# Substitutions in a nanobody against an archaeal Aha1-like protein

Target sequence: MEVITIVQEIELAGSPSTVYEAYMDGAQHAEFTGMPAESDPREGGKMMAGGGYIHGTYTELVPGKRIVQTWHAADFPEGQDSRLELELEPTGTGTLLRMTHSGVPEDIRDEIDEGWKRHYWNLLARYLAGDVGN

Starting nanobody (VHH) sequence: QVQLQESGGGLVQPGGSLRLSCAASGFTLSTYNMRWYRQAPGEEREFVAFIRRKSGYTNYADSVKGRFTISRDNGKNTLYLQMNSLKPEDTAVYFCVAGDGFRPASWGQGTQVTVSS

A model of the two together, with the target as the first chain:
Amino acid sequence: MEVITIVQEIELAGSPSTVYEAYMDGAQHAEFTGMPAESDPREGGKMMAGGGYIHGTYTELVPGKRIVQTWHAADFPEGQDSRLELELEPTGTGTLLRMTHSGVPEDIRDEIDEGWKRHYWNLLARYLAGDVGN
Amino acid sequence: QVQLQESGGGLVQPGGSLRLSCAASGFTLSTYNMRWYRQAPGEEREFVAFIRRKSGYTNYADSVKGRFTISRDNGKNTLYLQMNSLKPEDTAVYFCVAGDGFRPASWGQGTQVTVSS
Repeated sequence: MEVITIVQEIELAGSPSTVYEAYMDGAQHAEFTGMPAESDPREGGKMMAGGGYIHGTYTELVPGKRIVQTWHAADFPEGQDSRLELELEPTGTGTLLRMTHSGVPEDIRDEIDEGWKRHYWNLLARYLAGDVGN
Repeated sequence: QVQLQESGGGLVQPGGSLRLSCAASGFTLSTYNMRWYRQAPGEEREFVAFIRRKSGYTNYADSVKGRFTISRDNGKNTLYLQMNSLKPEDTAVYFCVAGDGFRPASWGQGTQVTVSS
């Protein structure tokens, strides 16, 4: 299976620490995505998201700056994990989140690329701007 | 609201064929990636087949490659699974699923396929 890398950037309200905790805390992750999530926020810790549709293991964590994990969605071939890297930088008015998602099966590239925007970054932006819930 | 209804399951002899259908309502099937999963008693749900919303690219679990074919008819808003050369190991409840790589949008109710040993 051929693999590809997806790169996305988004500017978010709030400090890098606030953005980091929104992703890393299971309760916040569940709230902004609208789906069950669990997170053991330490290197070697596991995460689950999308009500079980996504799972991964954190491999490098720098609080407020960098999250690296394995990432597997139910649509991936069995045993084929990808690598998700999130980097957070202050921008004066908020945080720039830069995502690098490598090892993505080529045949689901468009689904994953659009899904990050639709199910994560657009929702996270609303959550951090105080536009939560519905 | 997204609703999916499977049909076409039943009892079949080894080597036989079945075609499962999954009728979608409340959404346009072509706007979602579609999947078939199956679950045998006491087992976790297992991926079977995938068809991509835009390109129509397909992917299959190794255990069914060459025997099963996923397809769709956008005009009838229906997903299909053609199952040929059926084996007792294919016995399971089969589910169609609409999703987008991050979450299921809807699961069907399931249809039982039994391949007599």

The target is the Activator of Hsp90 ATPase homologue 1/2-like C-terminal domain-containing protein of a Thermoplasmata archaeon. The site spans its strands (Tyr53, Ile54, Trp71, His72), helical residues between Glu111 and Tyr120, and loops that include Met35, Asp75 and Ile108. Numbering is sequential along each chain and follows no antibody scheme.

All structures and binding effects described here are computed predictions, not measurements. Each variant is built on the template, meaning the best design so far, which is initially the starting nanobody.

## Variant 1

The binder's CDR3 takes alanine in place of Gly101 and tyrosine in place of Phe102. The template has no reliable placement on the target, so the old residues have no assignable contacts. Computed against the template, the pair is negative for binding and is dropped. The variant cannot be placed either, leaving the loss unexplained.

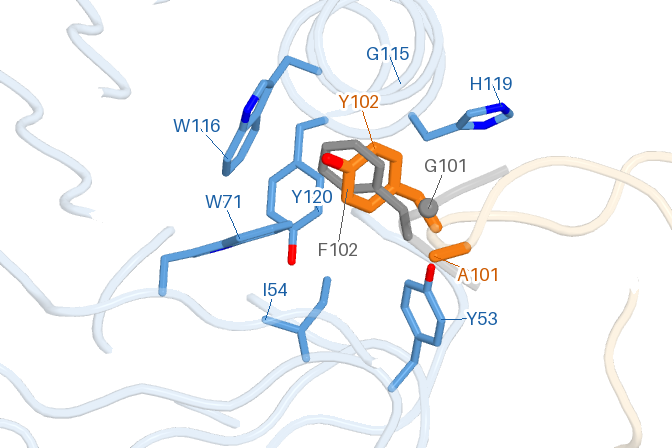
Tyrosine in place of Phe102 and alanine in place of Gly101, with old side chains gray, new ones orange, and target residues including Trp71, Trp116 and Tyr120 blue. Throughout, dashed lines are the polar contacts of just the one model drawn; the description keeps to bonds found in a majority of the models.

## Variant 2

This variant has arginine in place of Tyr32 and leucine in place of Arg35 in CDR1, plus tyrosine in place of Arg52 in CDR2. Predicted binding, given these substitutions, stays about level. The pose remains uncertain, and the template stands.

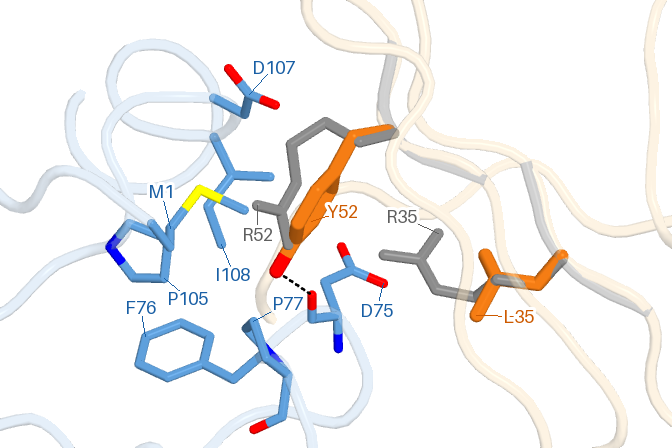
Tyrosine in place of Arg52 and leucine in place of Arg35 near target Asp75, Pro77 and Ile108, with the old binder overlaid on the new pose.

## Variant 3

CDR1 takes glycine in place of Asn33. If this goes ahead, the template is expected to be roughly matched as a binder. Removing the side chain produces no dependable pose, and Asn33 stays.

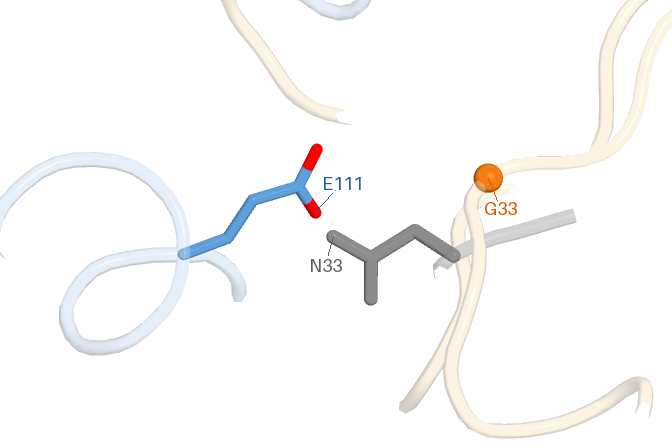
Glycine in place of Asn33, beside target Glu111.

## Variant 4

Glutamine in place of Arg52 accompanies asparagine in place of Gly101 and isoleucine in place of Phe102. Applied to the template, these yield a looser predicted binder and are discarded. There are no trustworthy contacts to show which is responsible.

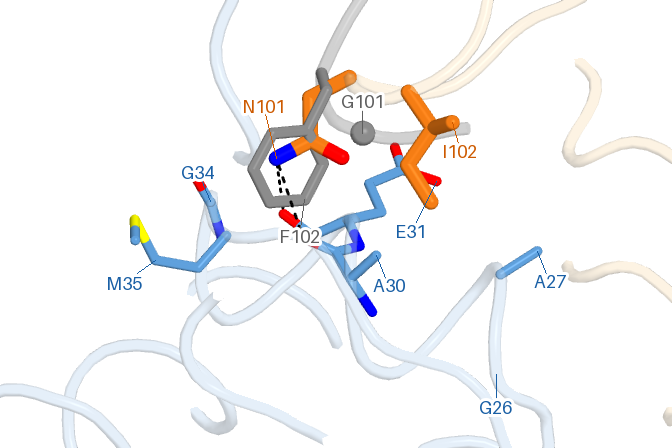
Isoleucine in place of Phe102 and asparagine in place of Gly101 near target Ala30, Glu31 and Met35, with the old binder overlaid on the new pose.

## Variant 5

CDR1 takes histidine in place of Asn33. Versus the template, this variant is predicted to be about an equally good binder. Like glycine, the larger ring leaves the docking unresolved and is not kept.

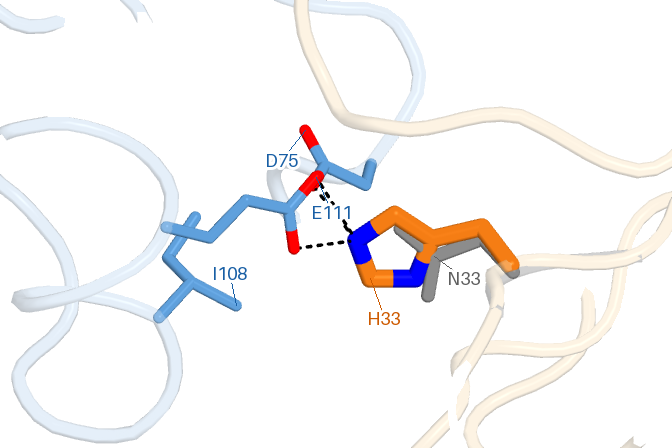
Histidine in place of Asn33 near target Asp75, Ile108 and Glu111, with the old binder overlaid on the new pose.

## Variant 6

Asparagine in place of Lys54 removes a positive charge from CDR2. The substitution is roughly neutral for predicted binding. The pose is still undetermined, and the template is unchanged.

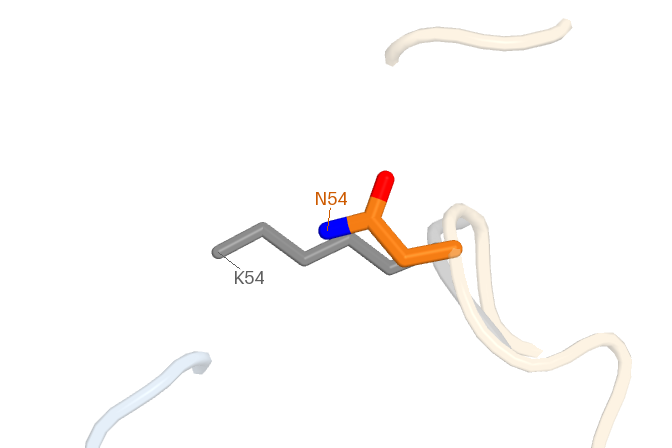
Asparagine in place of Lys54, with the old binder overlaid on the new pose and no target residue near enough to draw.

## Variant 7

CDR2 takes isoleucine in place of Phe50 and tyrosine in place of Arg52, with no known contacts for either old residue. Computed against the template, the outcome is positive for binding, and this variant becomes the template.

A credible pose appears. Binder Ile50 rests against target Asp75, while binder Tyr52 lies against target Met1, Pro77, Asp107 and Ile108 and hydrogen-bonds to the Asp75 backbone. A ring tipped with a hydroxyl plausibly suits this partly nonpolar patch. The same tyrosine brings no net gain in variant 2, however, so its neighbours probably matter.

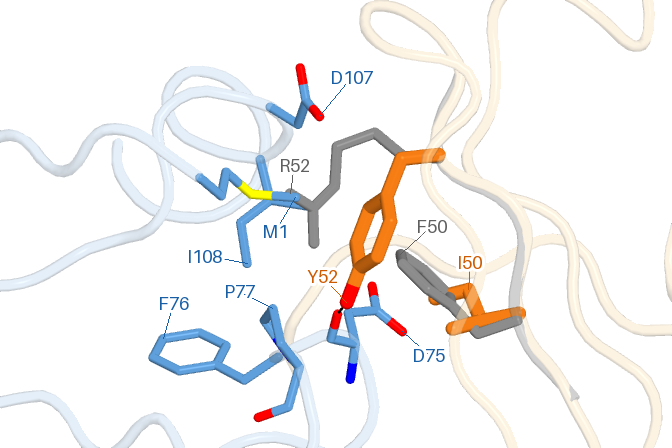
Tyrosine in place of Arg52 and isoleucine in place of Phe50 near target Asp75, Pro77 and Ile108, with the old binder overlaid on the new pose.

## Variant 8

Alanine goes in place of Tyr52, the binder ring lying against target Pro77 and Ile108. Predicted binding, given this substitution, drops, so Tyr52 stays. The pose becomes uncertain again, probably because a methyl group supplies neither the ring's packing nor its hydrogen bond.

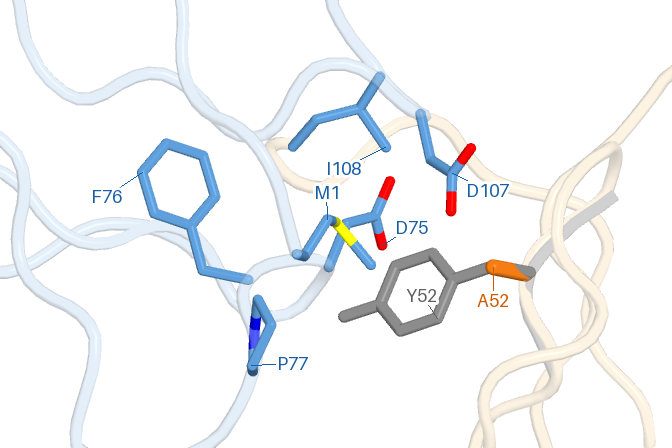
Alanine in place of Tyr52, overlaid on the template's pose near target Asp75, Pro77 and Ile108.

## Variant 9

CDR2 takes leucine in place of Arg53, alanine in place of Ser55 and phenylalanine in place of Asn59. In the template, Arg53 grazes target Asp107, Asp110 and Glu111, Ser55 hydrogen-bonds to target Asp107, and Asn59 brushes target Phe76, Pro77 and Glu78.

If these substitutions go ahead, the template is expected to be the better binder, so it stands. The variant has no reliable pose. Nonpolar side chains may suit this acidic surface poorly, though no substitution is tested alone.

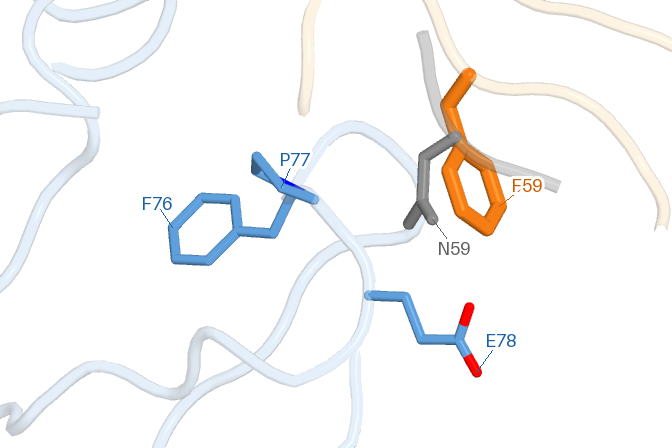
Phenylalanine in place of Asn59, beside target Phe76, Pro77 and Glu78.

## Variant 10

Leucine goes in place of both Tyr52 and Phe102. The tyrosine occupies the patch around target Pro77, and the phenylalanine nestles among target Ile54, Trp71, Ile112, Gly115, Trp116, His119 and Tyr120.

Applied to the template, the pair yields a looser predicted binder and is dropped. The docking is no longer dependable. Leucine may be too small to stand in for either ring, but the effects cannot be separated.

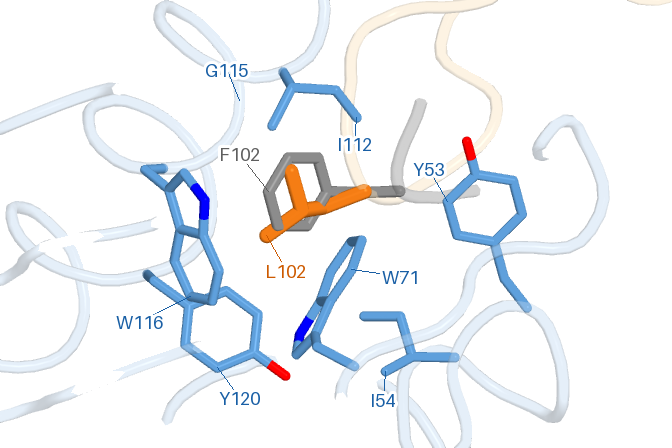
Leucine in place of Phe102, among target Ile54, Trp71, Ile112, Trp116 and Tyr120.

## Variant 11

CDR2 takes isoleucine in place of Tyr52, lysine in place of Tyr57 and phenylalanine in place of Asn59. Both tyrosines contact target Met1, and Asn59 skims the target loop around Pro77.

Versus the template, this variant is predicted to be a much weaker binder and is set aside. No credible pose remains. Losing Tyr52 probably contributes, and the other substitutions may add to the cost.

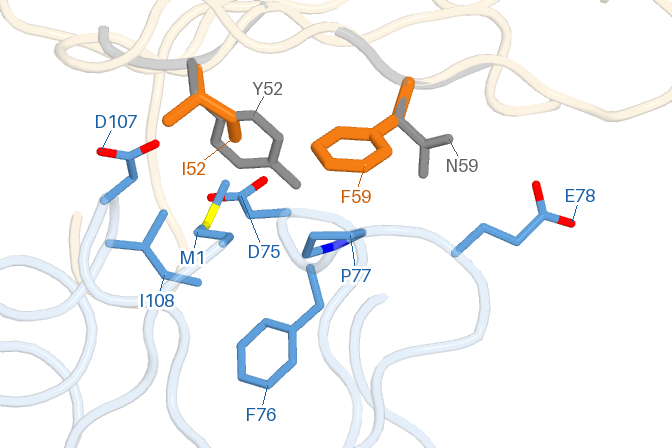
Isoleucine in place of Tyr52 and phenylalanine in place of Asn59, overlaid on the template's pose near target Met1, Pro77 and Glu78.

## Variant 12

Lysine in place of Tyr52 puts a positive charge where the ring meets target Asp75 and Asp107. The substitution is unfavorable for predicted binding and is not kept. The variant cannot be placed reliably, which suggests that complementary charge does not make up for the ring in this pose.

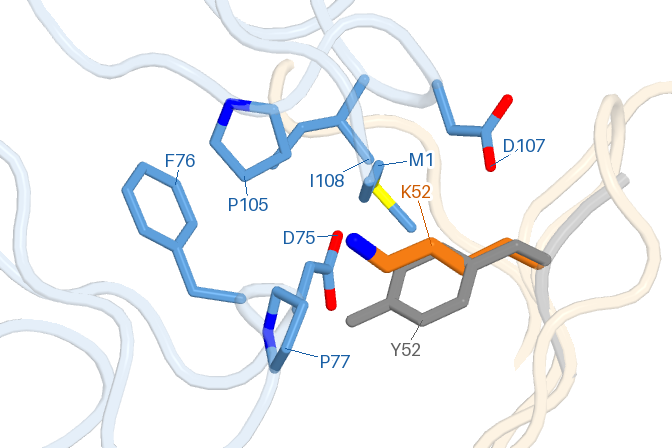
Lysine in place of Tyr52, overlaid on the template's pose near target Asp75, Pro77 and Asp107.

## Variant 13

CDR3 takes glycine in place of Arg103, which lies against target Met35 and His119 and hydrogen-bonds to that histidine and the target's Thr33 backbone. Computed against the template, the outcome is positive for binding, and Gly103 is carried forward.

Glycine only grazes target His119, and binder Pro104 loses its contact with target Tyr53. The backbone of binder Gly101, however, gains a hydrogen bond to that tyrosine. A more flexible loop may settle well enough to outweigh the arginine's lost contacts.

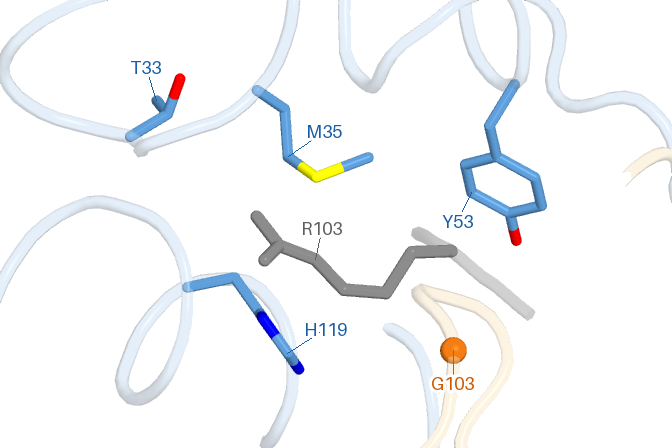
Glycine in place of Arg103, with target Thr33, Met35, Tyr53 and His119.

## Variant 14

This variant has phenylalanine in place of Ile50, threonine in place of Tyr52 and arginine in place of Gly103. In the template, Ile50 lightly touches target Asp75 and Ile108, Tyr52 covers the target's Pro77 patch, and Gly103 grazes target His119.

Predicted binding, given these substitutions, drops sharply, and the template stands. The pose shifts. Binder Phe50 meets target Asp75 and binder Arg103 recovers most of its earlier contacts, but binder Thr52 scarcely reaches target Ile108. Target Glu111 gains a salt bridge with binder Arg53 while losing its bonds to binder Asn33 and Arg35. Removing the ring and restoring the arginine probably both contribute.

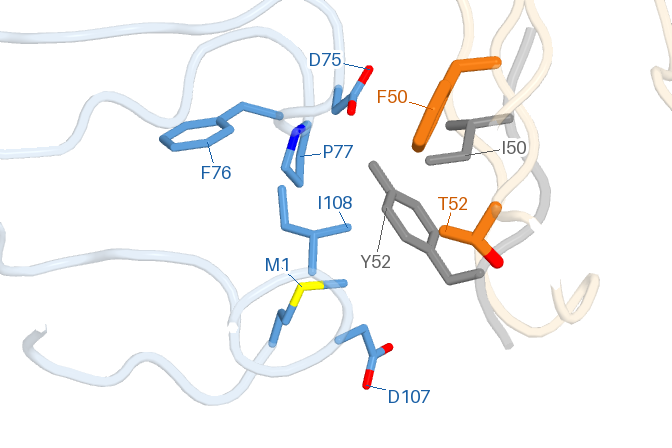
Threonine in place of Tyr52 and phenylalanine in place of Ile50, near target Asp75, Pro77 and Ile108.

## Variant 15

Serine in place of Asn33 and isoleucine in place of Arg35 accompany arginine in place of Tyr52. In the template, Asn33 hydrogen-bonds to target Glu111 and the Asp107 backbone, Arg35 forms salt bridges with target Asp75 and Glu111, and Tyr52 covers the target's Pro77 patch.

If these substitutions go ahead, the template is expected to be outperformed by a wide margin. This variant becomes the template.

The binder shifts, so that its Ser33 hydrogen-bonds to target Asp75, its Arg52 leans on the same aspartate, and its Ile35 meets target Tyr53. Binder Phe47, Arg53 and Lys54 give up contacts with target Asp75, Asp110 and Asp107, respectively. In the framework, Tyr37 now contacts target Met35 and hydrogen-bonds to the target's Gly50 backbone, while binder Glu44 rests on target Pro36.

The new pose probably explains why Tyr52 is now dispensable. The gain belongs to the three substitutions together.

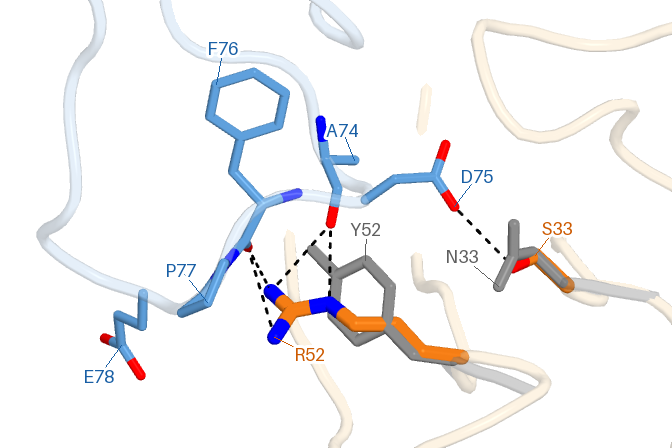
Arginine in place of Tyr52 and serine in place of Asn33 near target Ala74, Asp75 and Pro77, with the old binder overlaid on the new pose.

## Variant 16

The binder takes leucine in place of Ile35, asparagine in place of Gly101 and arginine in place of Phe102. In the template, Ile35 contacts target Tyr53, Gly101 skims target Asp75, Glu111 and Ile112, and Phe102 sits in the pocket lined by target Trp71, Trp116 and Tyr120.

Applied to the template, these yield a far looser predicted binder and are discarded. Binder Leu35 still meets target Tyr53 and binder Asn101 reaches target Glu111, but Arg102 lacks the ring's contacts with that aromatic lining. Binder Ser33 loses its bond to target Asp75, although binder Tyr57 gains contacts nearby. Putting a charge at a hydrophobic pocket is the likeliest cost, though it is not isolated.

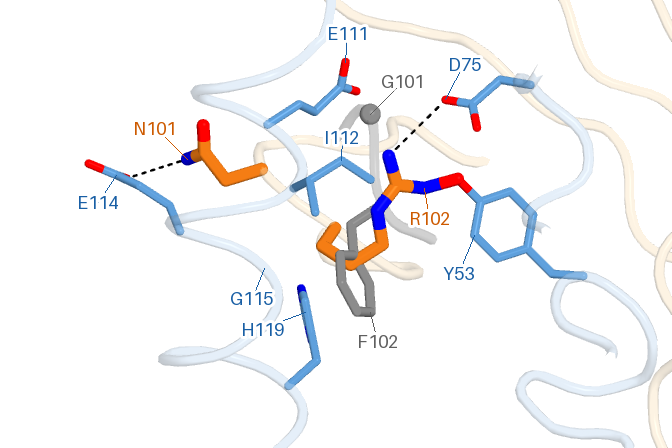
Arginine in place of Phe102 and asparagine in place of Gly101, near target Tyr53, Glu111, Ile112 and Gly115.

## Variant 17

CDR2 takes lysine in place of Ile50, which sits against target Tyr53, Ala74 and Asp75. The substitution is strongly unfavorable for predicted binding, so Ile50 stays.

Binder Lys50 gains a hydrogen bond to target Tyr53 and a salt bridge with target Asp75. Meanwhile, binder Ser33 switches from that aspartate to target Glu111, and binder Asp100 and Phe102 stop packing against target His119. Stripping water from the lysine and disturbing its neighbours may cost more than the new bonds return.

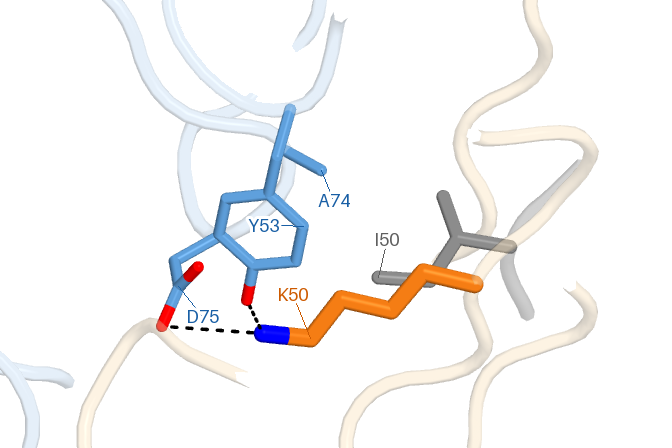
Lysine in place of Ile50, with target Tyr53, Ala74 and Asp75.

## Variant 18

This variant has threonine in place of Ile50, tryptophan in place of Arg52 and lysine in place of Gly101. Each old residue touches target Asp75, the glycine only lightly, and Ile50 also meets target Tyr53 and Ala74. The combination is strongly unfavorable for predicted binding and is not kept.

The pose shifts. Binder Thr50 and Trp52 hydrogen-bond to target Asp75, the tryptophan covers the target's Pro77 patch, and binder Lys101 forms salt bridges with target Asp75 and Glu111. However, binder Ser33 loses its bond to that aspartate, and binder Tyr37 lets go of target Met35 and Gly50. The new loop contacts apparently fail to compensate for the arrangement they displace.

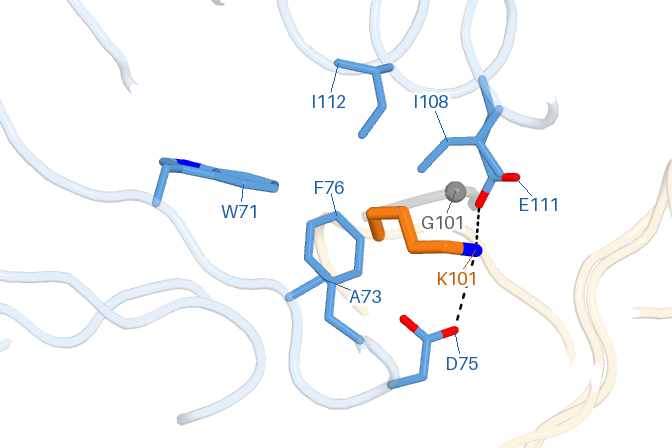
Lysine in place of Gly101 near target Asp75, Glu111 and Ile112, with the old binder overlaid on the new pose.

## The resulting design

The best design overall is variant 15: QVQLQESGGGLVQPGGSLRLSCAASGFTLSTYSMIWYRQAPGEEREFVAIIRRKSGYTNYADSVKGRFTISRDNGKNTLYLQMNSLKPEDTAVYFCVAGDGFGPASWGQGTQVTVSS

It carries serine in place of Asn33, isoleucine in place of both Arg35 and Phe50, and glycine in place of Arg103, with position 52 back to its original arginine. It is predicted to bind far better than the starting nanobody, and its interface is modelled with confidence.

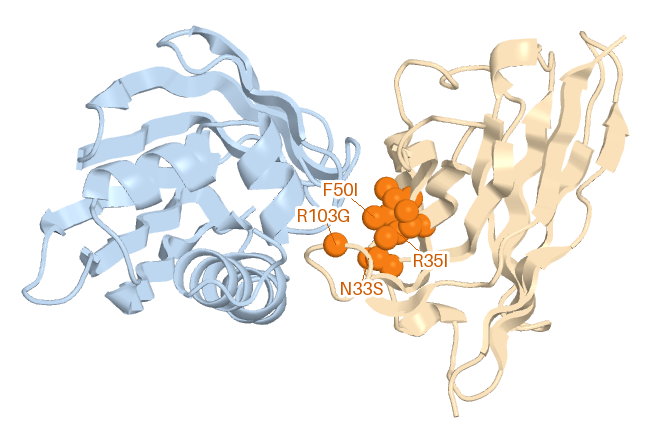
The whole final complex, with the target pale blue, the binder pale orange and side chains that differ from the start as orange spheres.

## What this target wants from a binder

The predictions favor an aromatic anchor at binder position 102, reaching target Trp71, Ile112, Trp116 and Tyr120. Every variant that replaces this phenylalanine fares worse, though each also carries other substitutions. They also favor nonpolar side chains against target Tyr53, here isoleucines at binder positions 35 and 50, and glycine over arginine at position 103. No variant supports enlarging binder Gly101.

Polar contacts surround this modelled core. Binder Ser33 hydrogen-bonds to target Asp75, and binder Arg53, Lys65 and Asp100 form salt bridges with target Glu111, Glu78 and Arg118, respectively. The binder's framework residues Tyr37, Glu44, Arg45, Phe47 and Trp107 extend the interface over the target loops around Met35 and Gly51. Binder position 52 appears to depend on the pose, with tyrosine favored in the earlier one and arginine serving in the final one.

The predictions argue against lysine at binder position 50, probably against charge at 102, and against trading framework contacts for loop contacts, even when new salt bridges come with the trade.